A minibinder for an archaeal sigma factor region 4 domain

A phenylalanine sits on a helix of our target, with a short hydrophobic strand on one side and an arginine-bearing loop on the other. It is the landmark of our site on an archaeal protein annotated as an RNA polymerase sigma factor 70 region 4 type 2 domain-containing protein. Every structure and every effect on binding here comes from computation, and none has been measured.

The target sequence is: MANRKREREQGKNDSKATAMQQSAEILLPTHIFQDRQVSVLEAISEFMKDSMGLTYHEIAVMLNRDDRTIWTCYNRAREKRKK

Our starting minibinder, 67 residues long, is: SLLPKEEEELLQQEMIEIILKFADSIDDNLSNEEFFERFMSDSEARQLFSSRYWRLFKKIWKDLKKN

In silico complex, binder last:
Amino acid sequence: MANRKREREQGKNDSKATAMQQSAEILLPTHIFQDRQVSVLEAISEFMKDSMGLTYHEIAVMLNRDDRTIWTCYNRAREKRKK
Amino acid sequence: SLLPKEEEELLQQEMIEIILKFADSIDDNLSNEEFFERFMSDSEARQLFSSRYWRLFKKIWKDLKKN
Repeated sequence: MANRKREREQGKNDSKATAMQQSAEILLPTHIFQDRQVSVLEAISEFMKDSMGLTYHEIAVMLNRDDRTIWTCYNRAREKRKK
Repeated sequence: SLLPKEEEELLQQEMIEIILKFADSIDDNLSNEEFFERFMSDSEARQLFSSRYWRLFKKIWKDLKKN
């Protein structure tokens, strides 16, 4: 029973796991940059989190940033919108 | 009511990477207006993008100046 798992993992479609993250990852509307109170990373982080439904970690990986940086930028943008 | 503006006003992954790479070379905390003023005048940044990307970045910058 244990030896069958190696065959399953190799024979079952590894291509499903890797196909989608390289070519169609994000599209951002240009209007997110019209808020003069935020930085570009704040605007991008907020949109990716709230409108695309991504986690902080997913955003950090996609933008090549640290997770804490994304968390900070998101929260700064949200605080500015609360007024 | 629905013109296909959303495709002309979308930044693709490659454009976002250009913005973020430039942001790494300057102060990440600059406002959108200051960022795009510096970005649009930087000759090295312009070498990184096509004319279509430049048109979109220019539109962002012009709209910031009007707001």

The landmark is the target's Phe33. The binder's Leu11, Phe36 and Ile60 rest against it, while the binder's Asn32 hydrogen bonds to the backbone running from there to Val40. A short binder strand pairs with the target around Leu28. Each variant is built on the current lead and compared with it, beginning with this design. Mutated residues always belong to the binder.

We begin with Leu10 to Phe and Leu64 to Tyr, a variant that is predicted to bind worse. On the binder's strand, Phe10 extends the leucine's contact with target Pro29 to Leu27 and Leu28. On the last helix, Tyr64 trades a backbone hydrogen bond with target Gln34 for a bond to the backbone of Phe33. Meanwhile, the binder's Ile19 and Phe36 lose touch with target Val40, so the larger rings may gain their contacts at the expense of the central packing.

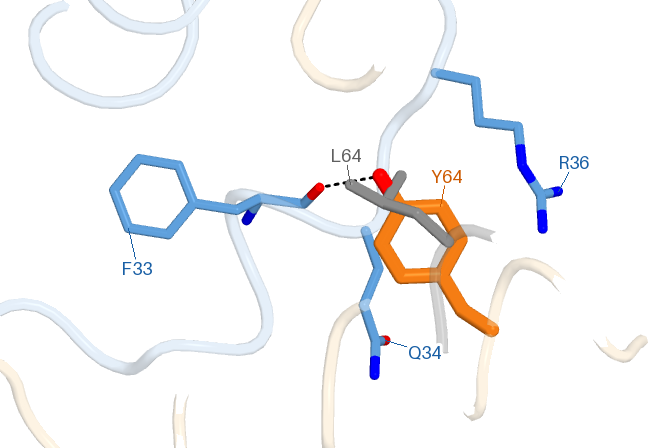
Leu64 to Tyr beside target Phe33, Gln34 and Arg36, with the old binder laid onto the new pose, the old side chain gray, the new one orange and target residues blue. Dashes in these pictures mark polar contacts in a single prediction; some don't hold up in repeat predictions, and the text doesn't count them.

Next come Glu33 to Tyr, Phe35 to His and Asn67 to Phe. The prediction is much worse binding. The binder's Glu33 forms a salt bridge with target Arg36, whereas tyrosine only leans against it. His35 still meets target Val40, but with a more polar ring, and the terminal Phe67 makes a backbone hydrogen bond with Arg36. Losing a charge pair and some hydrophobic surface could explain the drop, though we cannot separate the effects.

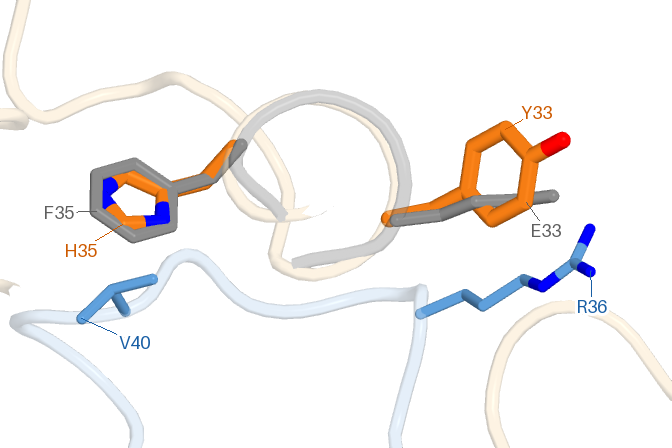
Glu33 to Tyr and Phe35 to His, with target Arg36 and Val40.

With Leu11 to Val, Gln13 to Met, Ile16 to Leu and Asn32 to Phe, the binder is predicted to bind far worse. No reliable complex emerges, so we have only the old contacts to reason from. Leu11, Gln13 and Ile16 line the target's Ile26 to Leu28 stretch. Asn32, in the binder's third helix, bonds to the backbone of target Phe33, Asp35, Val38 and Val40. A phenyl ring cannot replace those side-chain hydrogen bonds, which makes it a natural suspect.

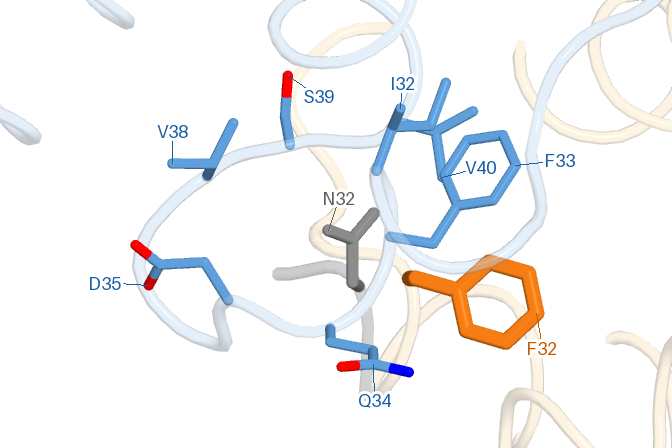
Asn32 to Phe, with the target stretch from Ile32 to Asp35 and from Val38 to Val40.

Now take Lys65 to Leu alone. This variant is also predicted to bind far worse, and its placement on the target becomes uncertain. The lysine, in the binder's last helix, only grazes target Arg36, so the contacts do not explain the loss.

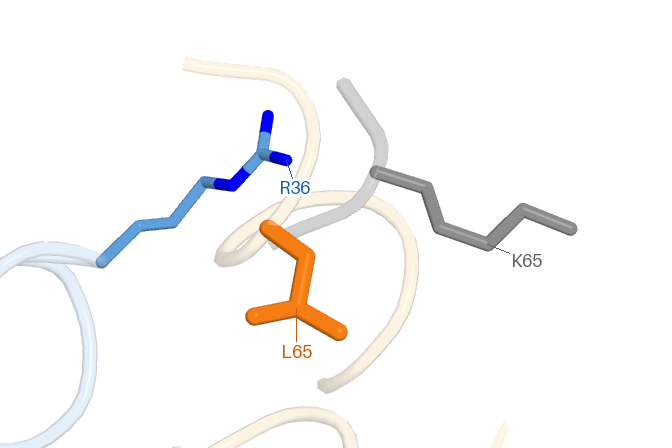
Lys65 to Leu, with target Arg36.

Pairing Ile16 to Tyr with Asn32 to Phe gives much worse predicted binding, again without a trustworthy pose. Ile16 lies against target Ile26 and Leu28, where tyrosine may be too bulky. And once more we have removed the amide that bonds to the target's backbone, although never by itself.

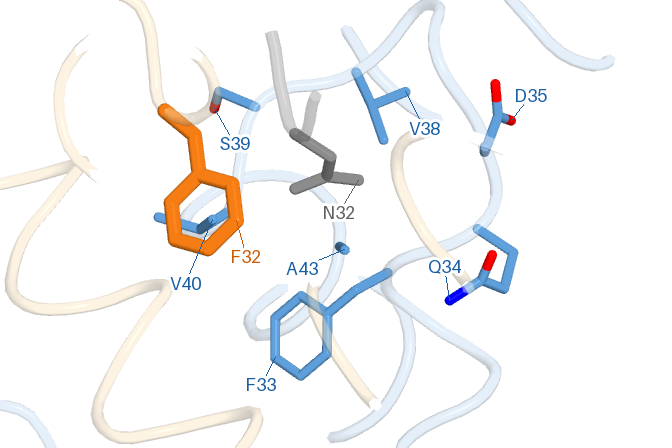
Asn32 to Phe near target Phe33, Asp35, Val38 and Val40, with the variant laid onto the earlier design's pose.

What about Leu11 to Val on its own? It is predicted to bind about as well as the current lead. Valine, which suits strands, keeps the backbone pairing with target Leu28 and the packing on Leu28, Thr30 and Phe33, though the binder's Glu9 loses a hydrogen bond to Thr30. Valine alone therefore seems unlikely to explain the earlier loss that included it. We keep the starting design.

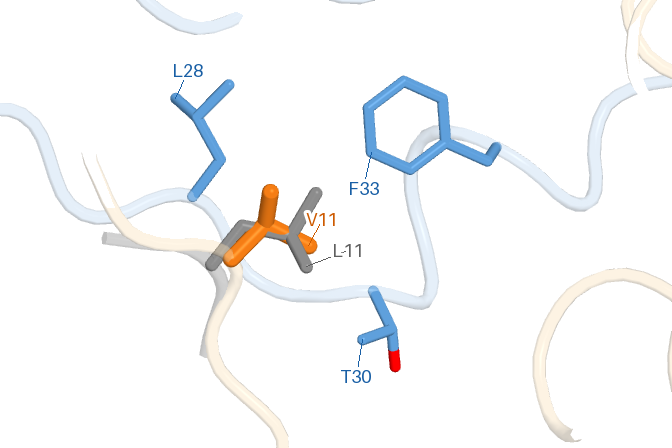
Leu11 to Val, with target Leu28, Thr30 and Phe33.

Leu64 to Asp comes together with Asn67 to Trp, and the pair is predicted to bind far worse, with no dependable pose. Leu64 packs against target Gln34, and a short, charged aspartate is a poor substitute for that nonpolar surface. Tryptophan adds bulk where the asparagine only brushes target Arg36. Either could be responsible.

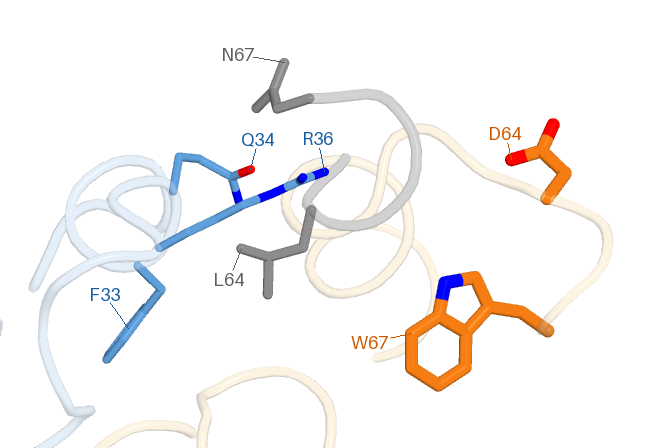
Leu64 to Asp and Asn67 to Trp near target Phe33, Gln34 and Arg36, with the variant laid onto the earlier design's pose.

In the second helix we try Ile19 to Leu and Asp24 to Glu. This variant is predicted to bind better. Glutamate keeps the salt bridge to target Arg65, and its longer chain also packs against the arginine. Leu19 leaves target Val40 and lightly touches Phe33, while the binder's Leu20 gains target Ile44. A better-seated helix may outweigh the loss of Glu33's salt bridge to target Arg36 and of a Glu9 hydrogen bond to target Thr30. Both mutations enter the current lead.

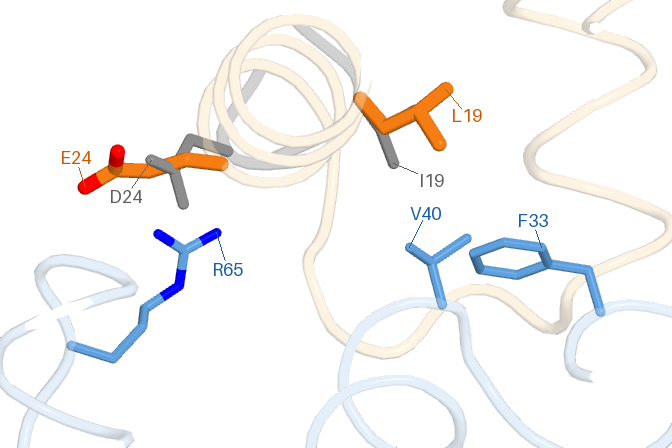
Asp24 to Glu and Ile19 to Leu, with target Phe33, Val40 and Arg65.

On that background, Leu20 to Tyr, Phe36 to Leu and Ile60 to Gln are predicted to make binding much worse, and no clear pose is found. All of these alter hydrophobic contacts. Leu20 sits against target Ile44 and Leu63, Phe36 against Phe33 and Val40, and Ile60 against Thr30 and Phe33. Enlarging one, shrinking another and making the third polar probably spoils the fit.

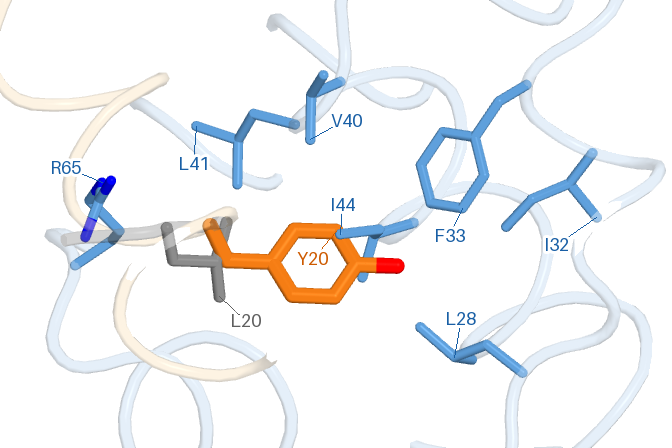
Leu20 to Tyr among target Leu28, Phe33, Val40, Leu41, Ile44 and Arg65, with the variant laid onto the earlier design's pose.

At the binder's C terminus, Asn67 to Gln is predicted to bind better. In the current lead, the asparagine makes a backbone hydrogen bond with target Arg36. Glutamine keeps it, packs on that arginine and reaches the backbone of target Gln34, although the binder's Leu64 gives up its bond to Arg36. This mutation stands alone, so it earns the credit, probably because an extra methylene brings the amide within reach. We carry it forward.

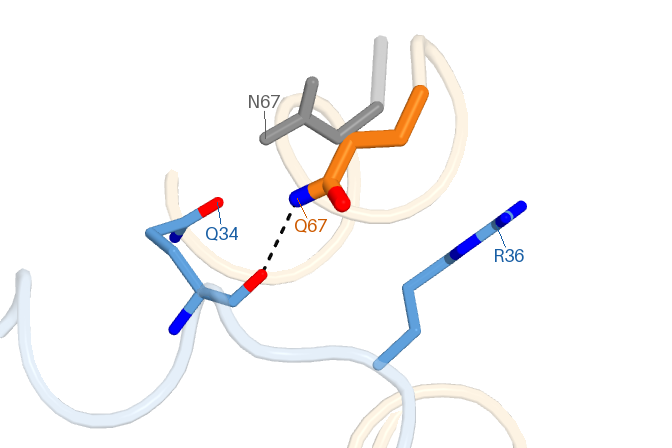
Asn67 to Gln, with target Gln34 and Arg36.

Back on the strand, we combine Leu10 to Met, Leu11 to Val and Gln12 to Asp, and the result is predicted to bind better. Met10 spreads across target Leu27, Leu28 and Pro29. Phenylalanine did that too in a weaker variant, so coverage alone is no guarantee. Val11 holds on to target Leu28 and Phe33 but leaves Thr30, and the binder's Leu20 picks up target Leu41. Asp12 gives up packing on target Leu27 and lies near the like charge of Glu25, which looks unhelpful. Methionine is a plausible source of the gain, but it is not isolated, and all three mutations join the current lead.

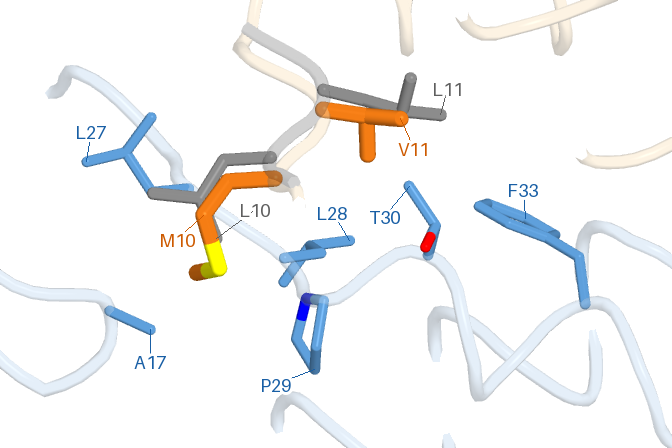
Leu11 to Val and Leu10 to Met along target Leu27 to Thr30 and Phe33, with the old binder laid onto the new pose.

Consider Glu9 to Arg, Asn29 to Glu, Glu33 to Asp and Leu56 to Val. Together they are predicted to bind better. In a binder loop, Glu29 turns a hydrogen bond with target Arg76 into a salt bridge, the most obvious chemical gain. Asp33 only packs on target Arg36, where the glutamate had regained its salt bridge. Arg9 preserves the backbone bonds with target Thr30, which Val56 just touches. We cannot divide the credit, and this variant becomes the current lead.

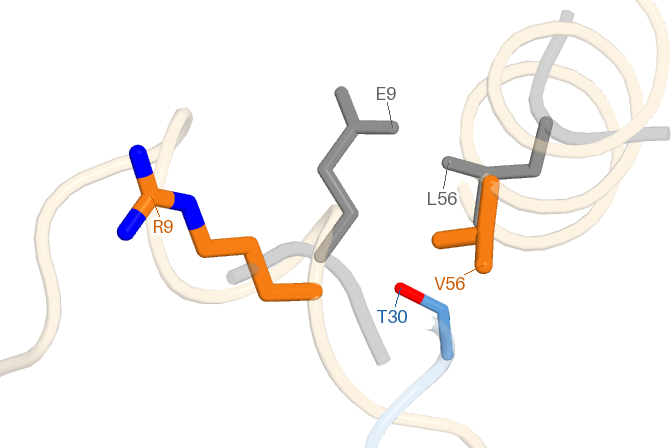
Glu9 to Arg and Leu56 to Val, with target Thr30.

For Asp28 to Pro with Leu64 to Ile, predicted binding is essentially unchanged. Proline loses the loop aspartate's backbone hydrogen bond with target Ser39 and its salt bridge to Arg65. Ile64 shifts from target Gln34 to packing on Phe33, with a backbone bond to Arg36. Other contacts come and go around them, apparently in balance, and the current lead stays.

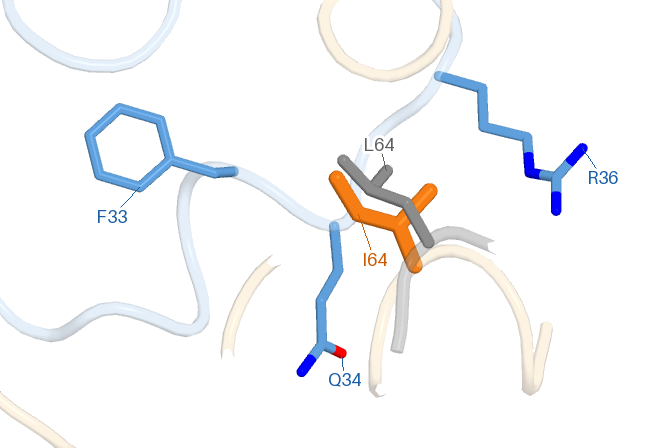
Leu64 to Ile, with target Phe33, Gln34 and Arg36.

The combination of Leu30 to Asp, Asn32 to Gln, Ile60 to Asn and Asp63 to Met is predicted to bind far worse and yields no convincing complex. Leu30 and Asp63 have only glancing contacts, around target Ser39 and Gln34 respectively. Ile60, however, covers target Thr30 and Phe33, and asparagine would make that contact polar. Gln32 retains an amide, but may carry it too far for the target's backbone.

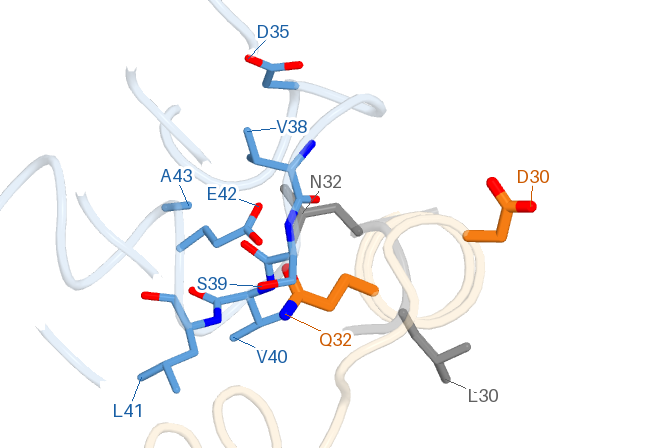
Asn32 to Gln and Leu30 to Asp near target Asp35 and Val38 to Ala43, with the variant laid onto the earlier design's pose.

Then we have Asp12 to Glu, Glu24 to Met, Asn32 to Gln and Leu64 to Ile. Much worse binding is predicted, with the pose unresolved. Asp12 hardly touches the target, and Ile64 has already appeared in a neutral variant. Suspicion therefore falls on Met24, which removes a negative charge beside target Arg65, and again on the lengthened side chain at binder position 32.

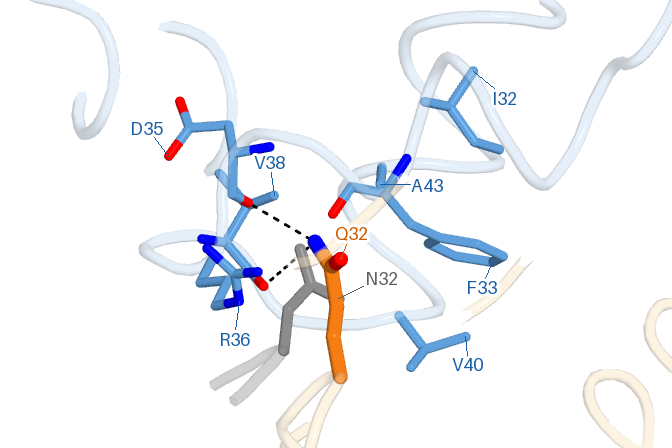
Asn32 to Gln, with target Phe33, Asp35, Arg36, Val38 and Val40.

Changing Arg9 to Ile and Glu29 to Trp gives a variant predicted to bind far worse, for which no pose can be trusted. Tryptophan cannot form the salt bridge with target Arg76. Arg9 bonds to target Thr30 through the backbone, which a branched isoleucine might distort, but either explanation is an inference.

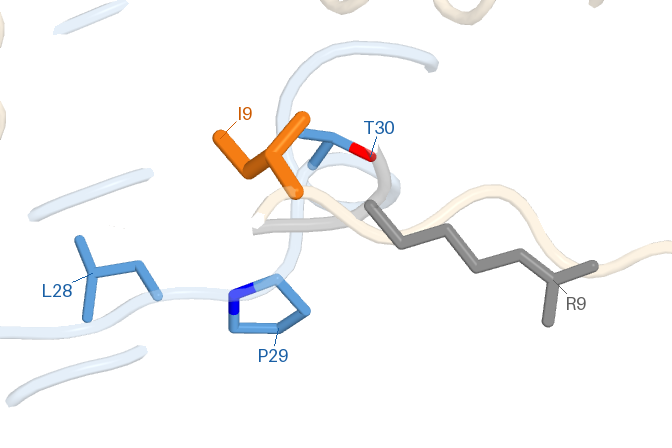
Arg9 to Ile beside target Leu28, Pro29 and Thr30, with the variant laid onto the earlier design's pose.

The best design overall is the lead we reached on adding Arg9, Glu29, Asp33 and Val56. It also carries Met10, Val11, Asp12, Leu19, Glu24 and Gln67. It is predicted to bind far better than the starting design, and its interface is modelled with confidence.

Its sequence is: SLLPKEEERMVDQEMIEILLKFAESIDDELSNDEFFERFMSDSEARQLFSSRYWRVFKKIWKDLKKQ

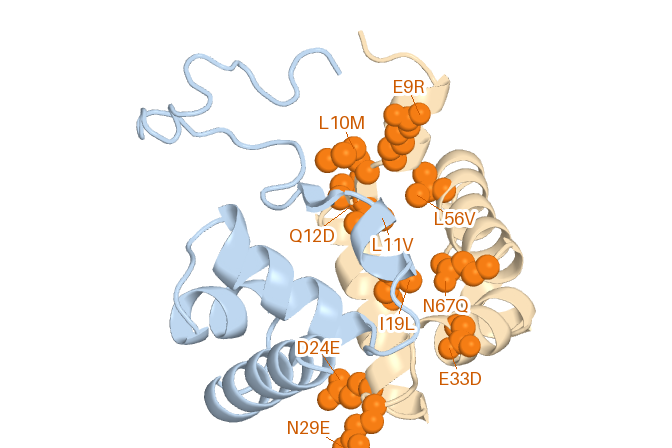
The whole final complex, with the target pale blue, the binder pale orange and side chains that differ from the start shown as orange spheres.

So what does this target want? The predictions favor backbone pairing from binder positions 9, 11 and 13 to target Thr30, Leu28 and Ile26, with methionine at 10 and valine or leucine at 11. They favor hydrophobic side chains at binder positions 16, 19, 20, 35, 36 and 60, covering the surface around target Leu28, Phe33, Val40 and Ile44, and leucine or isoleucine at 64. Asparagine at binder position 32 appears to suit the target's exposed backbone, since every variant replacing it fares far worse, though always alongside other mutations.

At the rim, the predictions favor glutamates at binder positions 24 and 29, facing target Arg65 and Arg76, and glutamine at 67, reaching target Gln34 and Arg36. They argue against polar replacements in the hydrophobic contacts, against leucine in place of the binder's Lys65, and against adding large aromatic rings, which appear here only in variants predicted to bind worse.